The target is the SUF system NifU family Fe-S cluster assembly protein from Oenococcus.

Target sequence: MTLAGLDQLYRQVILDAAVDPTYRGQLTNATDAQAAHNPSCGDVLEVQAQIRNDQIVAVSFQGSGCTISQASASLMAELVANQSINSVEKAIKQFKAMILGQEADLDQLGDAGVFSSISQFPTRVKCAALAWDALDELLKNQRS

Starting binder: LEHAYKILARALRKAKTRAGIRRFLQMIIDERDKARAAGDSREEREYTAMYNRAIAVGRELLA

Folding the sequences together gives this model.
């Protein structure tokens, strides 16, 4: 089976996510924030969240960077909005496994599964991980 | 392939315009036509099935 049409679908989803404004911006009621940057390519990102009762009630991101980092942040925000912290922590683990080429449960990743082959492009793995690393750190700090 | 179809269905639902939905459908048709030109009948059938599934979702959204 060829993946040519599937590759174009994933590329278009990535392009659309990179410019999707739905989760871009600042939260007026953020309870937590975490910045991250990729010194290798200069990508800069901040994730903000409103966390209530072990649930991410709202999430946003801002920053500049490559198409992949922006798309990954947007797809992450879509996935984790209105989800429990436990579910989000599982999703972060699955995403990190996927981008490293390990087995992952893609059903937990929603549209972020479009990065399923990114481990074949090691220079892009850091771009895809940036927002998820920021969220992971945000959650670690929130729990302390 | 099932998670790929889920991604497609969500992409169609997120399309803001009729043109956005047609863009996704046209990508599938383009790949089907390439497979047909190359004589790859199995690949052509797979893209046809993907298009038919996408049309079902698109019909709900456009109607």
């Amino acid at each position: 089976m060829t993946l040519a049409g599937l590759d174009q679908l994933y590329r278009q989803v990535i392009l659309d996510a990179a410019v999707d404004p739905t989760y871009r911006g600042q939260l007026t009621n953020a309870t937590d924030a975490q910045a991250a940057h990729n010194p290798s390519c200069g990508d800069v990102l901040e994730v903000q969240a409103q966390i209530r009762n072990d649930q991410i009630v709202a999430v946003s991101f801002q920053g500049s960077g490559c198409t992949i980092s922006q798309a990954s942040a947007s797809l992450m925000a879509e996935l984790v909005a209105n989800q429990s912290i436990n579910s989000v922590e599982k999703a972060i683990k699955q995403f990190k496994a996927m981008i490293l080429g390990q087995e992952a449960d893609l059903d937990q990743l929603g549209d972020a599964g479009v990065f399923s082959s990114i481990s074949q492009f090691p220079t892009r793995v850091k771009c895809a991980a940036l927002a998820w690393d920021a969220l992971d750190e945000l959650l670690k700090n929130q729990r302390s | 392939l099932e998670h790929a179809y889920k991604i497609l269905a969500r992409a169609l639902r997120k399309a803001k315009t009729r043109a956005g939905i047609r863009r996704f459908l046209q990508m599938i048709i383009d790949e089907r036509d390439k497979a047909r030109a190359a004589g790859d009948s199995r690949e052509e059938r797979e893209y046809t099935a993907m298009y038919n599934r996408a049309i079902a979702v698109g019909r709900e959204l456009l109607a």

Every structure and binding effect described here is computed rather than measured.

## Trial 1: Position 10

Quick sanity check on R10F: gain, loss, or wash?

Result: A predicted loss. In the parent sequence, Arg10 on the binder's first helix lies against target Gly110 and Asp111 and forms a salt bridge with the aspartate. With phenylalanine there, the binder has no reliable placement. The ring offers a carboxylate neither a positive charge nor a hydrogen bond, which probably makes it a poor neighbor.

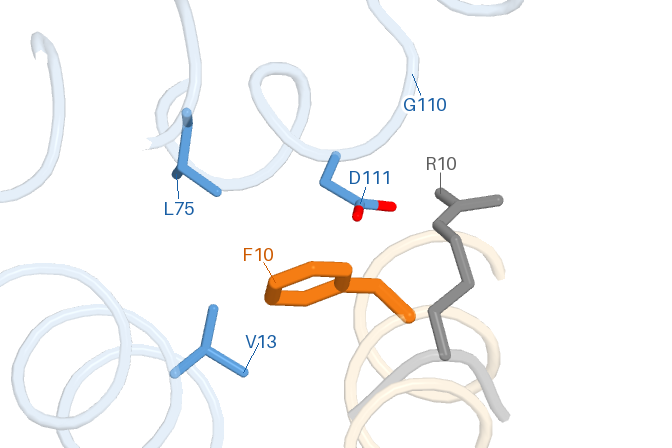
R10F near target Val13, Gly110 and Asp111, with the old side chain gray, the new one orange and target residues blue. In every panel, a dashed line is a polar contact in that particular model; only those that persist from model to model count as bonds in the text.

## Trial 2: Positions 23 and 42

Does R23E+R42A leave the binder better or worse off than the parent sequence?

Result: Worse, by prediction. Binder Arg23, on the second helix, pairs with target Asp16, while Arg42, on the third, rests against target Met1. Glutamate could repel Asp16, and alanine has little reach for packing. The variant's binding mode is uncertain, and either substitution could be responsible.

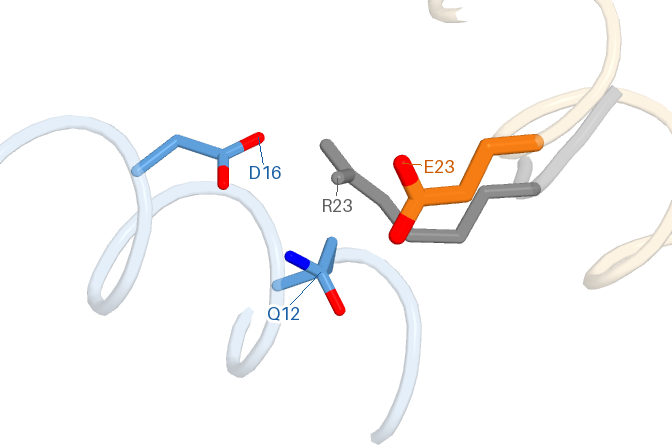
R23E beside target Gln12 and Asp16.

## Trial 3: Position 8

Can I order L8A without worrying about losing binding?

Result: No, binding is expected to drop. Binder Leu8 makes a hydrophobic contact with target Leu9, and shrinking it to alanine leaves no convincing complex. A lone methyl group is probably too small to cover the target's leucine.

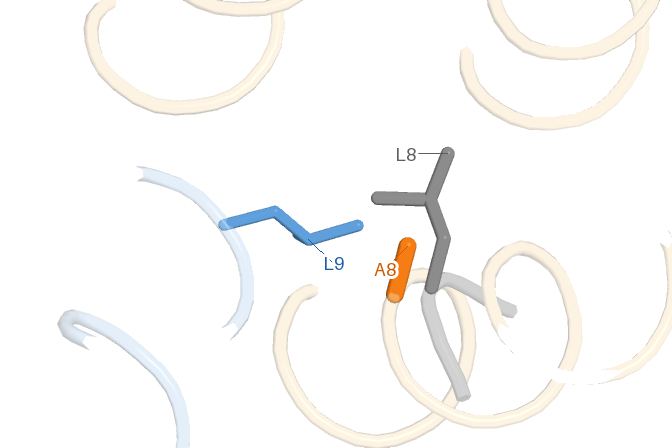
L8A opposite target Leu9.

## Trial 4: Positions 8 and 47

Can L8N+Y47D be regarded as beneficial for engaging the target?

Result: No, it is predicted to be detrimental. Besides Leu8's contact with target Leu9, the parent sequence has Tyr47 on the third helix, lying against target Gly5 and hydrogen bonding to its backbone. The variant cannot be placed with confidence. Both replacements are short and polar, so either may sacrifice useful packing surface.

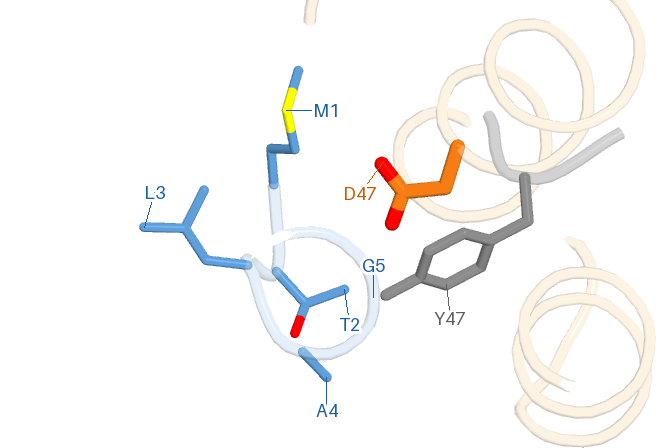
Y47D near target Met1 through Gly5, with the variant laid onto the earlier design's pose.

## Trial 5: Positions 7 and 47

Is I7L+Y47I a gain, a loss, or a wash?

Result: A computed loss, with no dependable binding geometry. Binder Ile7 nestles against target Tyr10 and Val114. Leucine is similarly greasy but branches differently, while isoleucine at 47 lacks tyrosine's ring and hydroxyl. Staying hydrophobic is apparently not enough for at least one of these positions.

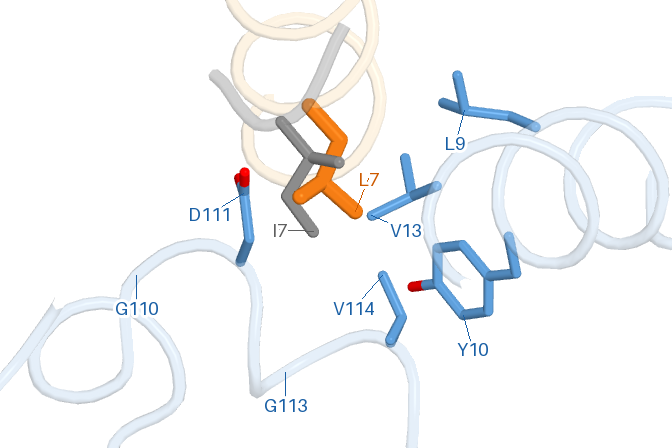
I7L among target residues including Tyr10, Gly113 and Val114.

## Trial 6: Positions 4 and 31

Tell me whether A4P+E31Q binds better or worse than the parent sequence.

Result: Neither; predicted binding looks about equal. Binder Pro4 touches target Leu6 just as alanine does, and proline is often tolerated near the start of a helix. On the second helix, Gln31 leans on target Gln8, whereas Glu31 meets Gly5. The parent sequence stays.

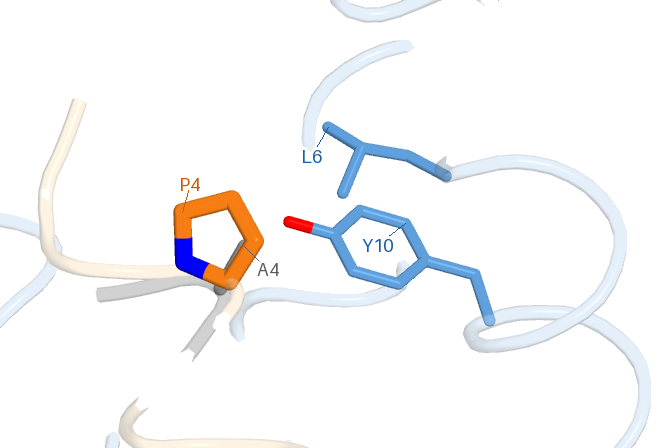
A4P beside target Leu6 and Tyr10.

## Trial 7: Positions 14 and 43

Is K14L+E43Q safe to order without losing binding?

Result: No, the prediction is weaker binding. Binder Lys14 bridges to target Glu78 and Asp111, while Glu43 only grazes target Thr2. The variant finds no trustworthy position. Taking a positive charge from that acidic patch is the likelier cause, though the substitutions are not tested separately.

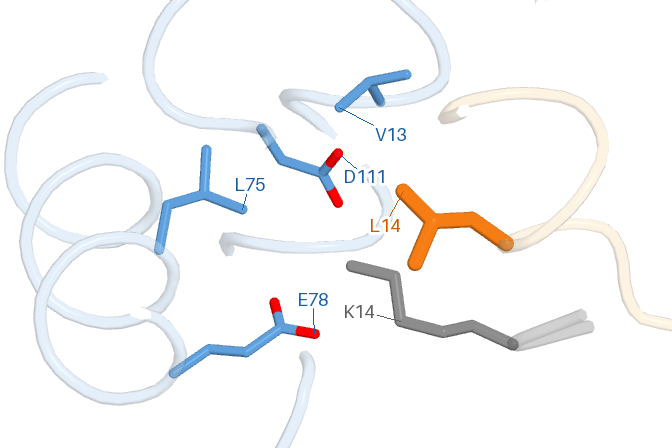
K14L near target Val13, Leu75, Glu78 and Asp111.

## Trial 8: Positions 4 and 23

Does A4E+R23Q benefit engagement of the target?

Result: No, it is modelled as detrimental. Binder Ala4 sits against target Leu6, a nonpolar neighbor unlikely to welcome glutamate. Glutamine at 23 also lacks the charge that arginine offers target Asp16. Either could matter, and the modelled complex is too uncertain to show new contacts.

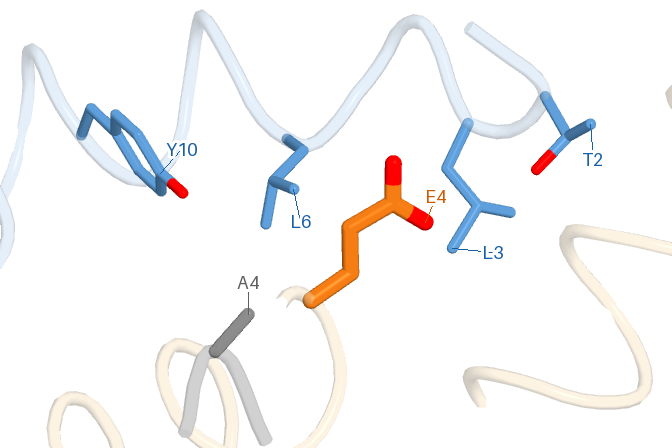
A4E near target Thr2, Leu3, Leu6 and Tyr10.

## Trial 9: Positions 31 and 44

Quick check on E31S+E44H: gain, loss, or wash?

Result: A predicted gain. Binder Glu31 presses on target Gly5, whereas the smaller serine only brushes it. Position 44 makes no lasting target contact with either side chain. Elsewhere, binder Arg23 gains a hydrogen bond to target Gln12.

A small residue may fit better beside the target's N-terminal loop, or shedding negative charge may help, but neither substitution can take sole credit. Both enter the parent sequence.

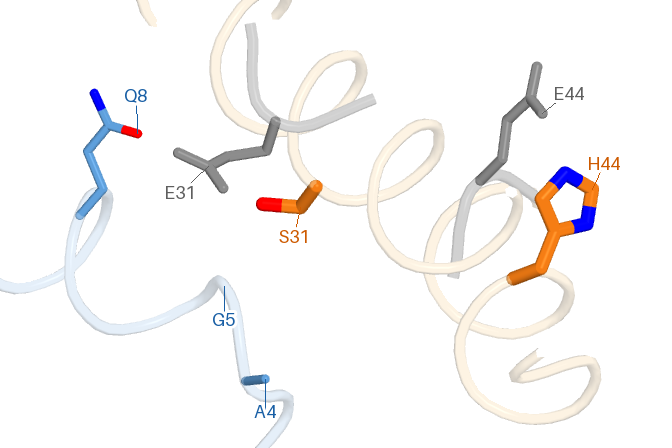
E31S+E44H, with target Ala4, Gly5 and Gln8.

## Trial 10: Position 35

Is binding better or worse with A35V?

Result: Far better, in the prediction. Ala35 on the binder's second helix has no consistent target contact, but valine reaches target Ala4. Binder Ile7 also picks up target Gly113, and Met27 and Ile28 gain packing against target Leu9. Binder Tyr47 gives up its hydrogen bonds to the backbone of target Gly5 and Leu6.

The added nonpolar bulk seems to settle the binder into a snugger fit that outweighs those bonds. Val35 is carried forward.

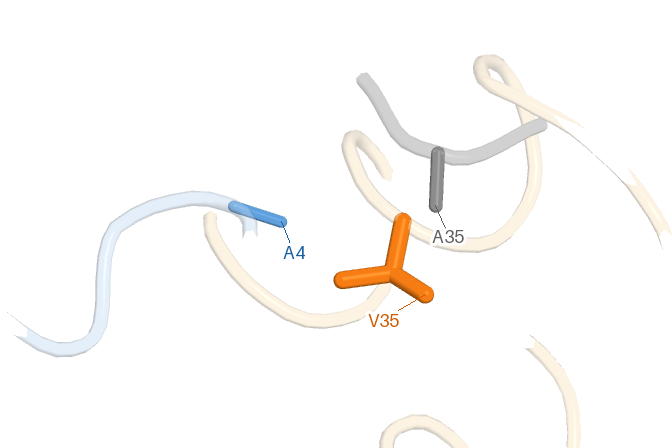
A35V next to target Ala4.

## Trial 11: Position 31

Can I order S31R and count on keeping binding?

Result: No, binding is predicted to fall. Binder Ser31 lightly touches target Ala4, Gly5 and Leu9, while arginine packs against the latter two. Meanwhile, binder Tyr51 trades its hydrogen bond to the backbone of target Leu6 for packing on that residue. The long side chain may nudge the partners out of their preferred fit.

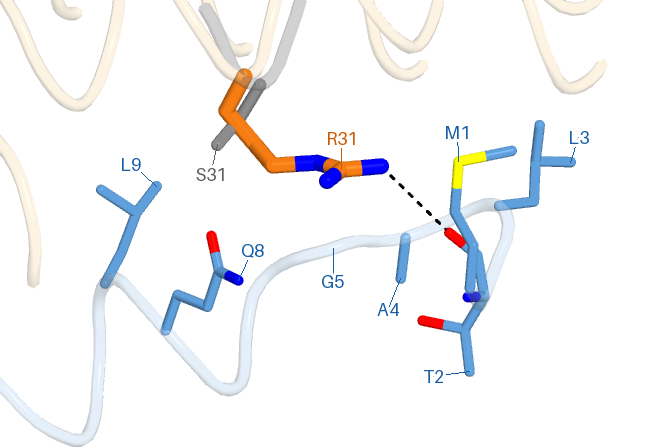
S31R near target residues including Ala4, Gly5, Gln8 and Leu9.

## Trial 12: Positions 3 and 31

Can H3Q+S31R be considered beneficial?

Result: No, the computed effect is detrimental. Binder His3 rests on target Leu106 and hydrogen bonds to its backbone; here Gln3 keeps only the packing. Arg31 lies against target Gly5 and Leu9 and bonds to Gln8, but binder Tyr51 again loses its backbone bond to target Leu6. Since S31R is unfavorable alone, this says little about Gln3.

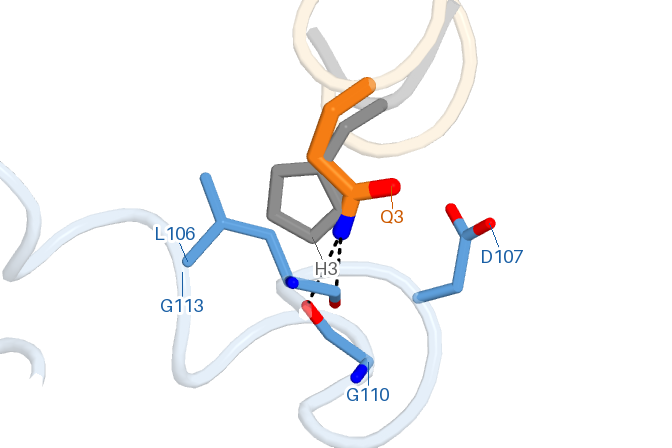
H3Q beside target Leu106, Asp107, Gly110 and Gly113.

## Trial 13: Positions 31 and 52

What about S31R+N52D: gain, loss, or wash?

Result: A predicted loss. Binder position 52 has no sustained target contact as asparagine or aspartate. Arg31 packs against target Gly5 and Leu9 and now bonds to the Gly5 backbone, yet binder Tyr51 once more exchanges its bond to target Leu6 for packing. That recurring trade suggests Arg31's own contacts do not repay what it disturbs.

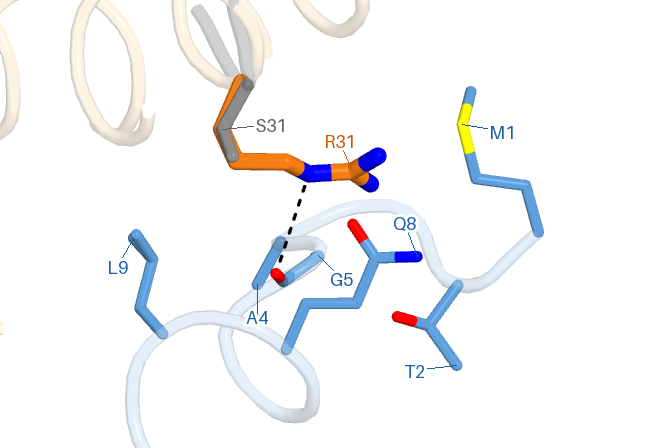
S31R with target residues including Gly5, Gln8 and Leu9.

## Trial 14: Positions 8 and 10

Tell me whether L8N+R10S binds better or worse than the parent sequence.

Result: Far worse, as modelled. Binder Asn8 still touches target Leu9, but with a polar amide. Ser10 hydrogen bonds to target Asp111 without arginine's salt bridge or packing. Binder Ala11 gains contact with target Leu9, while Tyr51 loses it and Val35 leaves target Ala4. The disturbance reaches all three binder helices, though each substitution's share is unknown.

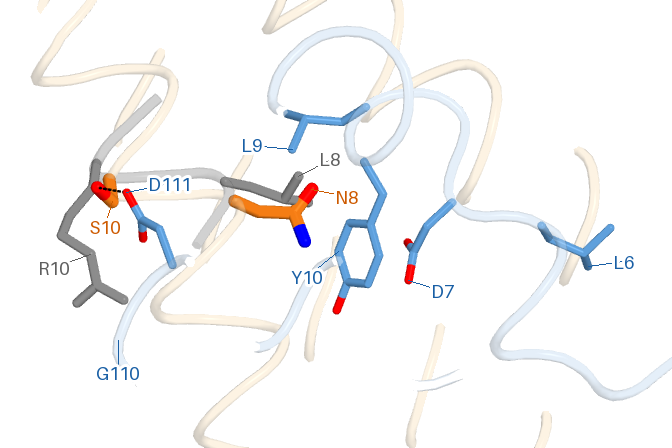
L8N+R10S near target residues including Leu9, Gly110 and Asp111.

## Trial 15: Positions 3 and 4

Can I order H3Q+A4P without worrying about losing binding?

Result: Yes, predicted binding improves. Binder Gln3 retains histidine's packing and backbone hydrogen bond at target Leu106 and adds a bond to the backbone of target Gly110. Pro4 keeps alanine's contact with target Leu6, and binder Ser31 settles onto target Gly5.

The amide may bridge the two backbone sites while proline steadies the start of the helix. Neither is tested alone, and both join the parent sequence.

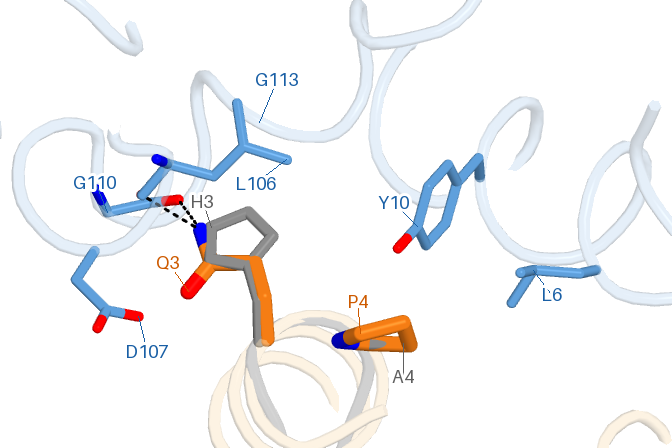
H3Q+A4P with target residues including Leu6, Leu106 and Gly110.

## Trial 16: Position 10

Can R10H be regarded as beneficial for engaging the target?

Result: No, it is predicted to be inconsequential. Binder His10 packs against target Asp111 as arginine does, with a hydrogen bond replacing the salt bridge. Binder Tyr51 also gains a bond to the backbone of target Ala4. A polar side chain large enough to pack appears sufficient here. The parent sequence keeps Arg10.

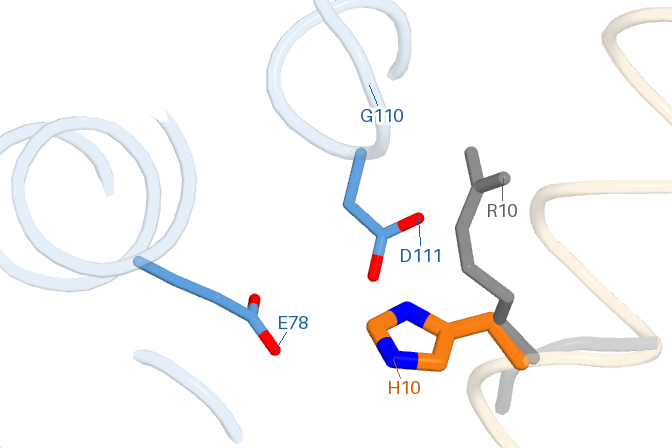
R10H near target Glu78, Gly110 and Asp111.

## What the target wants

The best design is the one from trial 15, carrying H3Q+A4P+E31S+A35V+E44H. It has a confidently modelled interface and is predicted to bind far better than the starting binder.

Final sequence: LEQPYKILARALRKAKTRAGIRRFLQMIIDSRDKVRAAGDSREHREYTAMYNRAIAVGRELLA

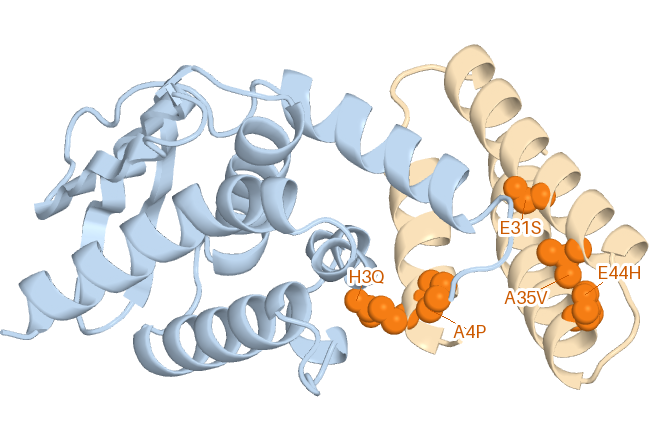
The final complex, with the target pale blue, the binder pale orange and side chains that differ from the start as orange spheres.

The predictions favor a hydrophobic center around target Leu9, covered by binder Leu8, Phe24, Met27, Ile28 and Tyr51, with Ile7 alongside against target Tyr10 and Val114. Position 8 appears to need a full-sized nonpolar side chain, so alanine and asparagine are best avoided.

The target's acidic patch favors a lysine at binder position 14, reaching target Glu78 and Asp111, and arginine or histidine at 10. Variants with hydrophobic residues at either position fare worse. Nearby, binder Gln3 bonds to the target backbone at Leu106 and Gly110, while compact Pro4 meets target Leu6.

At the target's N-terminal loop, the predictions favor small Ser31 over arginine, leaving binder Tyr51's backbone bond to target Leu6 intact. The clearest single gain comes from modest nonpolar bulk at binder position 35, whose valine finally joins Glu43 and Tyr47 against target Leu3.